# Antibody variants against Escherichia coli lipoprotein YghG

Target, lipoprotein YghG: CASHNENASLLAKKQAQNISQNLPIKSAGYTLVLAQSSGTTVKMTIISEAGTQTTQTPDAFLTSYQRQMCADPTVKLMITEGINYSITINDTRTGNQYQRKLDRTTCGIVKA

Starting antibody Fv, numbered sequentially along each chain: VH: QVQLVQSGAEVKKPGASVKVSCKGSGYTFTDSQIHWVRQAPGQRLEWIGEIGADEGYARYNQKFKGRVTLTVDISASTAYMELSSLRSEDTAVYYCARYDLVEGAFDIWGQGTLVTVSS VL: DVVMTQSPLSLPVTPGEPASISCRSSQSLLDDYGDNFLNWYLQKPGQSPQLLIYGASNRASGVPDRFSGSGSGTDFTLKISRVEAEDVGVYYCMQSLYDTFTFGQGTKVEIK

Modelled complex:
Amino acid sequence: CASHNENASLLAKKQAQNISQNLPIKSAGYTLVLAQSSGTTVKMTIISEAGTQTTQTPDAFLTSYQRQMCADPTVKLMITEGINYSITINDTRTGNQYQRKLDRTTCGIVKA
Amino acid sequence: QVQLVQSGAEVKKPGASVKVSCKGSGYTFTDSQIHWVRQAPGQRLEWIGEIGADEGYARYNQKFKGRVTLTVDISASTAYMELSSLRSEDTAVYYCARYDLVEGAFDIWGQGTLVTVSS
Amino acid sequence: DVVMTQSPLSLPVTPGEPASISCRSSQSLLDDYGDNFLNWYLQKPGQSPQLLIYGASNRASGVPDRFSGSGSGTDFTLKISRVEAEDVGVYYCMQSLYDTFTFGQGTKVEIK
């Protein structure tokens, strides 16, 4: 299949703008603080929150977050159109950085 | 087929160190995490820690207070667990397991490595 | 650490009869996205553990439909509708939501 790079890049930019309008978004001790586009990729930056409450592990957070995103009809459409999502988690408890790419393979979407 | 193959049984004296290997095959090694779990005779399973196969980040059960080091050799598709300052209580079967992000669970386990610490 | 408590610890069964195993956690395993991070494993004699159920109620690939999981939050149940000889072994629940992943004591299922 030929790449839809120009159309996908415009869609990625619009998707990043749409997400940004609702930021910050907090859940499970994590906060989505940034959404940007780079080419056909929507880059999402998440930080873990420091505090007295125990933070859900990055393992569990990514499991739920990936499942929710991959089930979202808009995300499915974007991935079908050639967009991918790059999720970066900065875990302030350990200093570790976790990355996960959501694309056709990782979301289990069968190509048309 | 997806599998994790561990190194053979070890017999150690108290105070020594042991390093157990876990080689993954049949899948893209860098797409997942490797976790380590042990089981002392007659005891429940106990989580030791995790390591990301792509970037080598590690997270540990605090019970081991810096005695455990997890590493990965990406070119060999192999994870390692080193446990130092061994005690008789560390006698156990040590498992590696693949954490599947979609399931949030350990979907593939190594065959286990018996480590015996004799006083 | 989150304490996982199984009952019963020993479960003798007659083949063809149902079996039920309870698992209770000291903290809720339900996250903000509505996922329960409760897993069930079977360790057959002389073997490594194998995954039966993930997310409290989802059967892992290849697991027969006589196995089912239910529950949410702090109380979970694994059921075997008709126990077969190959189902003997020790069943463990595990939580993967919090910092240190923890297992229950195990329930030994054996033929009377």
């Amino acid at each position: 299949c030929a790449s839809h790079n120009e159309n996908a890049s415009l869609l990625a930019k619009k998707q990043a703008q749409n997400i940004s309008q609702n930021l910050p978004i907090k859940s499970a001790g994590y906060t989505l603080v940034l959404a940007q586009s780079s080419g056909t990729t929507v880059k999402m930056t998440i930080i873990s929150e420091a505090g007295t409450q125990t933070t859900q592990t990055p393992d569990a957070f990514l499991t739920s977050y990936q499942r929710q995103m991959c089930a979202d009809p808009t995300v499915k459409l974007m991935i079908t159109e050639g967009i991918n999502y790059s999720i970066t988690i900065n875990d302030t408890r350990t200093g570790n950085q976790y990355q996960r790419k959501l694309d056709r393979t990782t979301c289990g979407i069968v190509k048309a | 087929q997806v599998q994790l193959v561990q190194s053979g049984a070890e017999v150690k004296k108290p105070g020594a160190s042991v390093k157990v290997s876990c080689k993954g095959s049949g899948y893209t090694f860098t797409d997942s995490q490797i976790h380590w779990v042990r089981q002392a005779p007659g005891q429940r399973l106990e989580w030791i820690g995790e390591i990301g196969a792509d970037e080598g980040y590690a997270r540990y059960n605090q019970k081991f207070k810096g005695r455990v080091t997890l590493t990965v050799d990406i070119s060999a598709s192999t994870a390692y667990m080193e446990l130092s300052s061994l005690r008789s209580e560390d006698t156990a079967v040590y498992y590696c397991a693949r954490y599947d992000l979609v399931e949030g669970a350990f979907d593939i386990w190594g065959q286990g490595t018996l480590v015996t610490v004799s006083s | 650490d989150v304490v996982m408590t199984q009952s019963p610890l020993s479960l003798p069964v007659t083949p063809g009869e149902p079996a039920s195993i309870s698992c209770r956690s000291s903290q809720s395993l339900l996250d903000d996205y509505g996922d329960n991070f409760l897993n069930w494993y079977l360790q057959k004699p002389g073997q490594s553990p194998q995954l039966l159920i993930y997310g409290a109620s989802n059967r892992a690939s290849g697991v027969p439909d006589r196995f089912s999981g239910s529950g949410s939050g702090t109380d979970f149940t694994l059921k075997i509708s008709r126990v077969e000889a190959e189902d003997v072994g020790v069943y463990y629940c595990m939580q993967s939501l919090y910092d240190t992943f923890t297992f229950g004591q195990g329930t030994k299922v054996e033929i009377k």

All structures and binding outcomes here were computed, not measured.

## Mutant 1

Heavy-chain Q to W at position 33 and Y to H at 99, with light-chain D to V at 32, were predicted to weaken binding greatly relative to the starting design, which remained the baseline. Heavy-chain Q33 and Y99 had hydrogen-bonded to target D59 and T63, respectively, and light-chain D32 to the backbone of target A28. The mutant had no reliable binding geometry, so no single loss could be blamed.

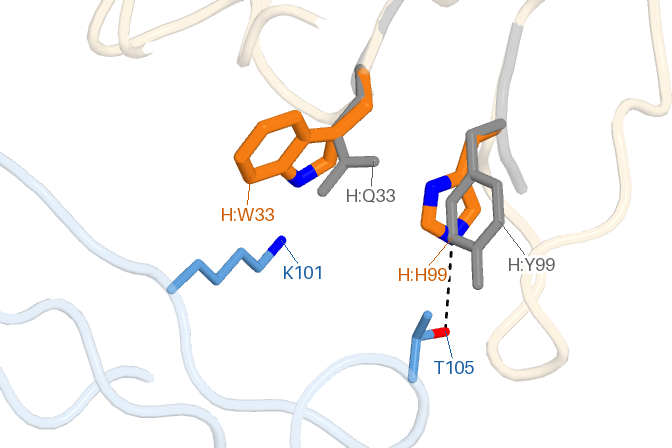
Heavy-chain Y to H at 99 and Q to W at 33 near target K101 and T105, with the old binder overlaid on the new pose (old side chains gray, new orange, target blue). Here and below, any dashes link polar atoms that lie close in one sampled model; only those that persist from model to model count as bonds in the text.

## Mutant 2

The change was heavy-chain F to L at position 106; the predicted hold was neither tighter nor looser. Neither residue touched the target steadily. A few contacts elsewhere disappeared, including the hydrogen bond from heavy-chain Q33 to target D59, at no evident cost. The baseline stayed.

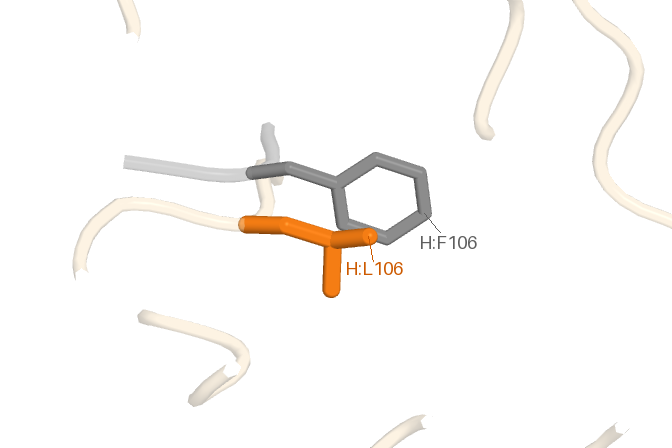
Heavy-chain F to L at 106, with no target residue close enough to draw.

## Mutant 3

With heavy-chain Y to M at position 57, Y to F at 99 and L to N at 101, plus light-chain L to T at 97, the antibody was expected to bind much as before. It adopted a different pose, however, with heavy-chain N101 against target N5, T40 and G82. The tie therefore said little about the original site, and the baseline stood.

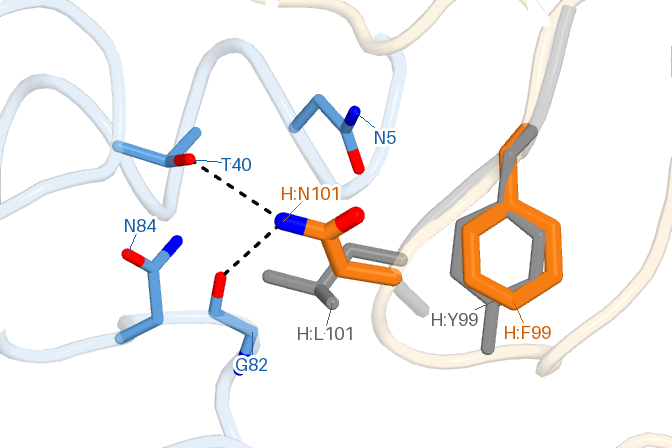
Heavy-chain L to N at 101 and Y to F at 99 near target N5, T40 and G82, with the old binder overlaid.

## Mutant 4

The mutant combining heavy-chain E to Q at position 55, Y to Q at 57 and L to N at 101 with light-chain D to Q at 99 bound about the same in the prediction. Heavy-chain Q55 and Q57 gained hydrogen bonds to target Q97, while light-chain position 99 lost its salt bridge to target R93. Gains and losses may have cancelled, and nothing was kept.

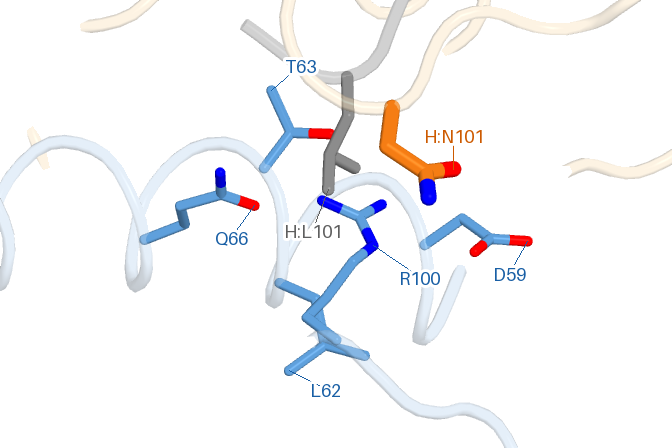
Heavy-chain L to N at 101 near target T63 and R100.

## Mutant 5

The prediction was that light-chain D to L at position 35 weakened binding severely. The aspartate had hydrogen-bonded to target S64 and formed a salt bridge with target R67. Leucine could do neither, which probably explained why no dependable pose emerged. The baseline remained.

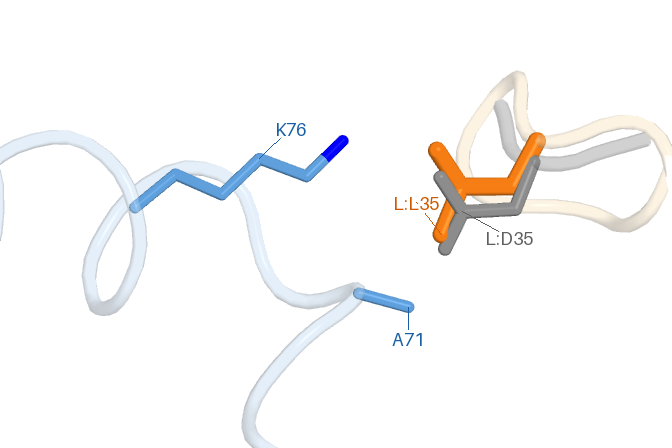
Light-chain D to L at 35 near target A71 and K76, with the old binder overlaid.

## Mutant 6

The change was light-chain F to I at position 37; the modelled hold was far looser. The ring had rested against target helix residues A60 and T63. Shorter, branched isoleucine perhaps could not cover that surface, although the new placement was too uncertain to tell. Phenylalanine stayed.

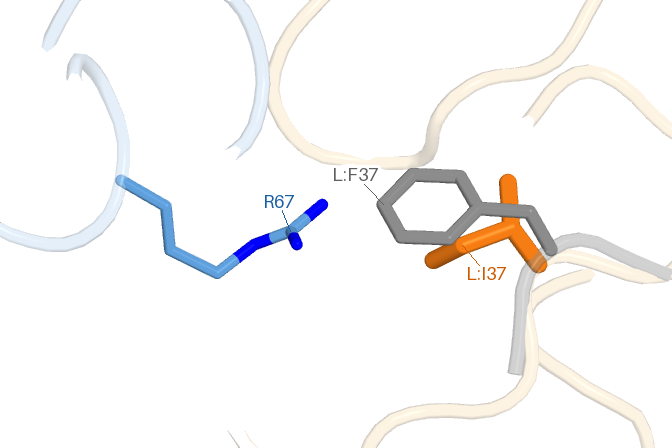
Light-chain F to I at 37 near target R67, with the old binder overlaid.

## Mutant 7

With heavy-chain D to E at position 31, the antibody was expected to bind about as before. This position lost its backbone hydrogen bond to target R100, while heavy-chain E103 gained a possibly compensating salt bridge to target K111. The baseline was unchanged.

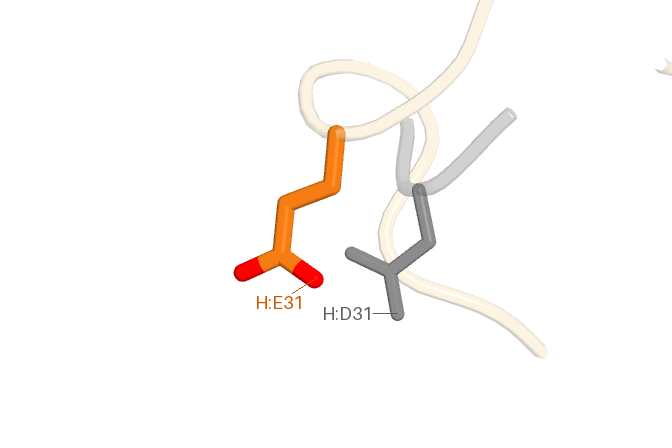
Heavy-chain D to E at 31, with no target residue near enough to show.

## Mutant 8

The mutant combining heavy-chain Q to Y at position 33 with light-chain D to H at 31, Y to R at 33 and F to L at 37 was predicted to bind far worse. The original residues had all touched the target helix spanning D59 to Q68. Altering so much of that fit probably prevented a convincing pose, and the mutations were dropped.

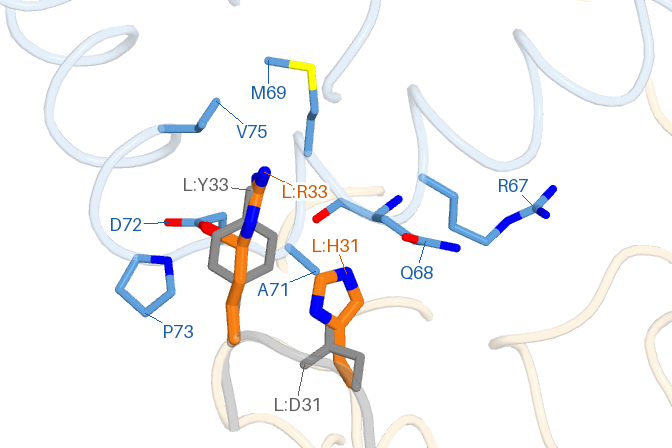
Light-chain Y to R at 33 and D to H at 31 near target R67, Q68 and D72, with the old binder overlaid.

## Mutant 9

Heavy-chain Y to G at position 57 and G to V at 104, with light-chain Y to F at 33, were predicted to strengthen binding. Light-chain F33 kept the ring's contacts with target F61, S64 and Q68 and added Y65. Heavy-chain V104 lay against target T63, which glycine had only grazed. This nonpolar packing may have outweighed the loss of heavy-chain Y57 against target N96 and Y98. All three mutations entered the baseline, their separate contributions unknown.

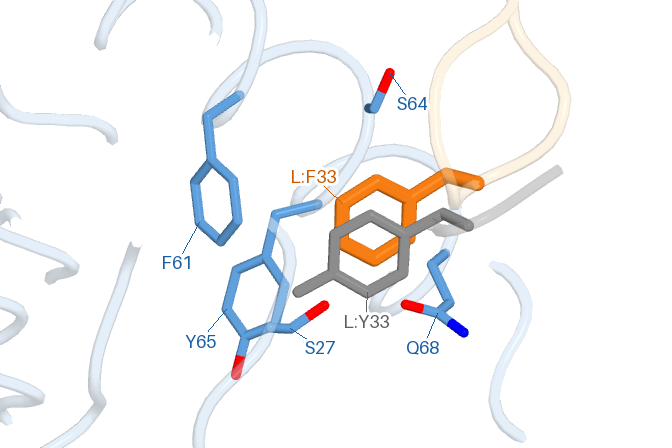
Light-chain Y to F at 33 near target F61, S64, Y65 and Q68.

## Mutant 10

The changes were heavy-chain G to Y at position 57, L to K at 101 and V to G at 104, plus light-chain F to Y at 33; the predicted hold was about equal to the new baseline's, which stood. This amounted to the starting design with heavy-chain K101, which made backbone hydrogen bonds to target T63 and R100. The valine's packing vanished, but light-chain Y33 now hydrogen-bonded to target S27, R67 and Q68, perhaps compensating.

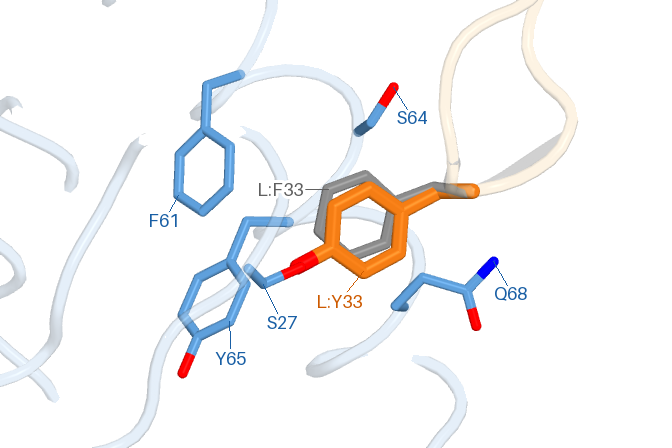
Light-chain F to Y at 33 near target S27, F61, Y65 and Q68.

## Mutant 11

The mutant with heavy-chain G to Q at position 52, A to P at 53, Y to F at 99 and V to T at 102 bound better in the prediction. Where glycine had made no steady contact, heavy-chain Q52 hydrogen-bonded to the backbone of target Q97 and leaned on target Y98. Contacts at the other positions were unchanged, with heavy-chain F99 still against target D59. Glutamine's reach was one plausible explanation and loop stiffening by proline another, but neither was tested alone. All four joined the baseline.

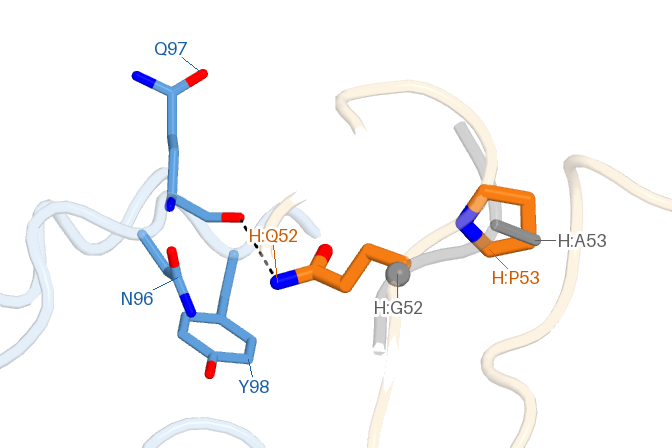
Heavy-chain G to Q at 52 and A to P at 53 near target N96, Q97 and Y98.

## Mutant 12

With heavy-chain L to V at position 101, the antibody was expected to bind slightly more tightly, and valine was carried forward. Both residues made a backbone hydrogen bond to target T63 and rested against target R100, so the contacts did not explain the small gain.

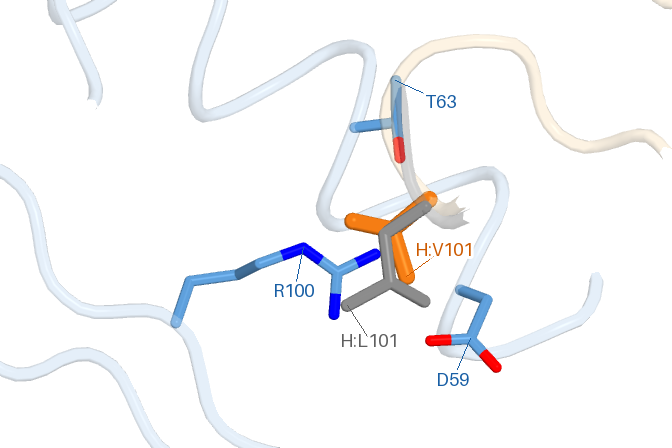
Heavy-chain L to V at 101 near target D59, T63 and R100.

## Mutant 13

Heavy-chain G to Q at position 57, A to S at 58 and V to W at 101, with light-chain D to Y at 99, were predicted to weaken binding. Light-chain Y99 traded the salt bridge to target R93 for packing against target T57 and P58. Heavy-chain Q57 reached target Q97, but heavy-chain Q52 lost its contacts there and at target Y98. The larger side chains may have displaced more useful interactions than they added. The baseline held.

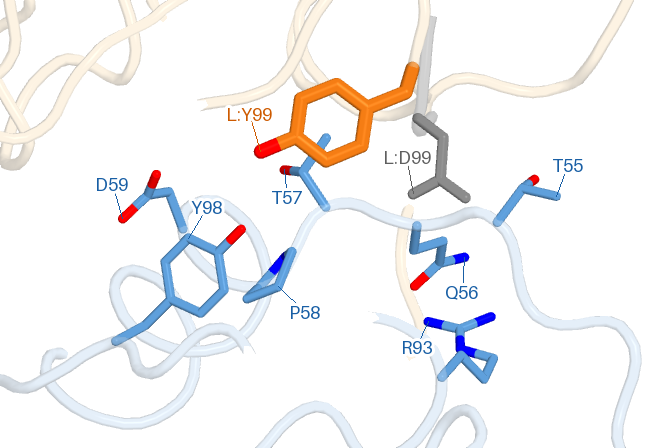
Light-chain D to Y at 99 near target T57, P58 and R93.

## Mutant 14

The change was light-chain D to G at position 35; the computed hold was looser. Glycine gave up the hydrogen bond to target S64 and the salt bridge to target R67. Since leucine had also fared poorly, the missing carboxylate seemed a likelier cause than crowding. Aspartate stayed.

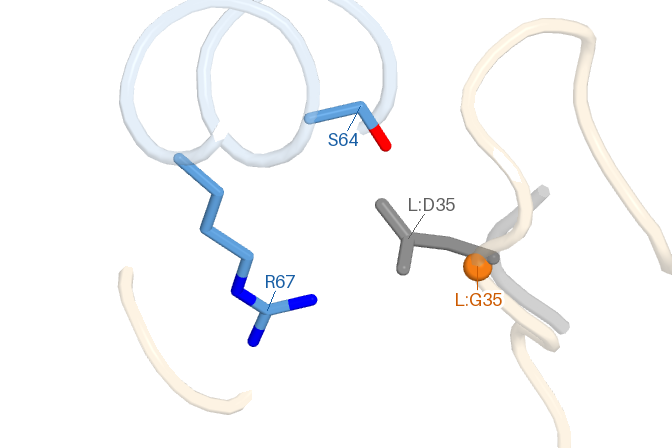
Light-chain D to G at 35 near target S64 and R67.

## Mutant 15

With heavy-chain G to Y at position 57 and V to L at 101, plus light-chain F to E at 33, the antibody was expected to bind far less tightly. No trustworthy pose emerged. Both heavy-chain residues had been tolerated earlier, so suspicion fell on glutamate, a charged replacement for the ring beside target F61 and Y65. The baseline remained.

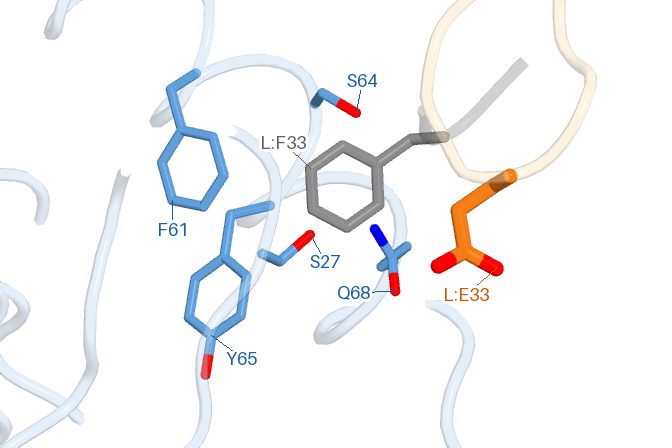
Light-chain F to E at 33 near target F61, S64, Y65 and Q68.

## Mutant 16

The mutant combining heavy-chain V to K at position 101 with light-chain D to L at 31 and Y to H at 98 was predicted to bind worse and was not kept. Light-chain L31 lost aspartate's hydrogen bonds to target Q56 and S64, while light-chain position 98 shifted from target T54 to T55. The lysine sat near positively charged target R100, but mutant 10 had tolerated it, so the lost hydrogen bonds may have mattered more.

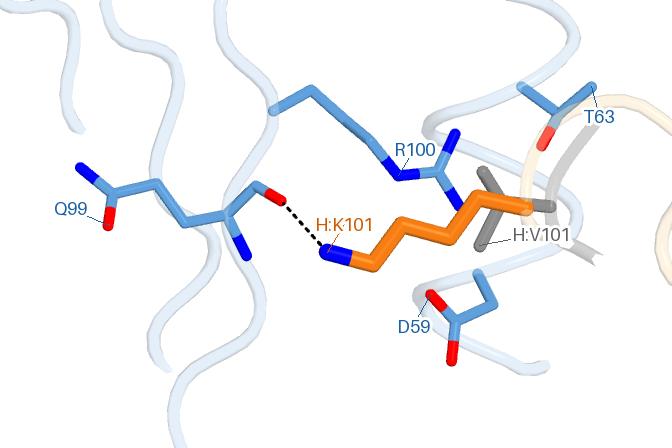
Heavy-chain V to K at 101 near target T63, Q99 and R100.

## What the predictions favored

Mutant 12 was the best design, predicted to bind far better than the start. It carried heavy-chain Q52, P53, G57, F99, V101, T102 and V104, plus light-chain F33.

Final sequence: VH: QVQLVQSGAEVKKPGASVKVSCKGSGYTFTDSQIHWVRQAPGQRLEWIGEIQPDEGGARYNQKFKGRVTLTVDISASTAYMELSSLRSEDTAVYYCARFDVTEVAFDIWGQGTLVTVSS VL: DVVMTQSPLSLPVTPGEPASISCRSSQSLLDDFGDNFLNWYLQKPGQSPQLLIYGASNRASGVPDRFSGSGSGTDFTLKISRVEAEDVGVYYCMQSLYDTFTFGQGTKVEIK

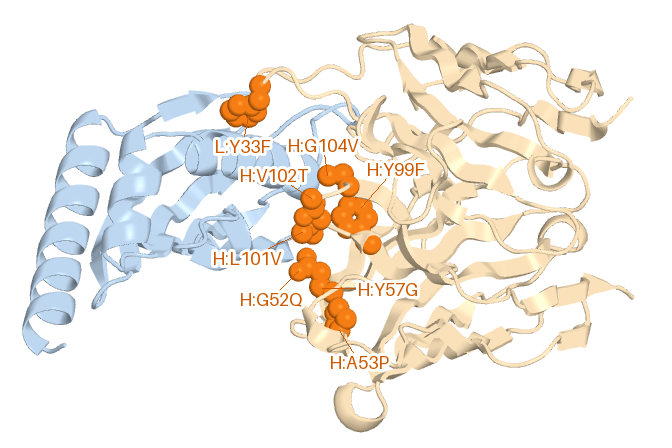
The final complex, with the target pale blue, the antibody pale orange and side chains differing from the start as orange spheres.

Along the target helix from D59 to Q68, the predictions favored aromatic rings at light-chain 33 and 37 and aspartate at light-chain 35, paired with target S64 and R67. Valine was slightly preferred to leucine at heavy-chain 101. Less directly, grouped mutations supported heavy-chain Q33 and F99 at target D59, heavy-chain V104 at target T63, and heavy-chain Q52 at target Q97 and Y98. They also supported a hydrogen-bonding aspartate at light-chain 31.

The changes to avoid, by these predictions, were removing the carboxylate at light-chain 35, replacing the ring at light-chain 37 with an aliphatic side chain and, probably, putting either charge at light-chain 33.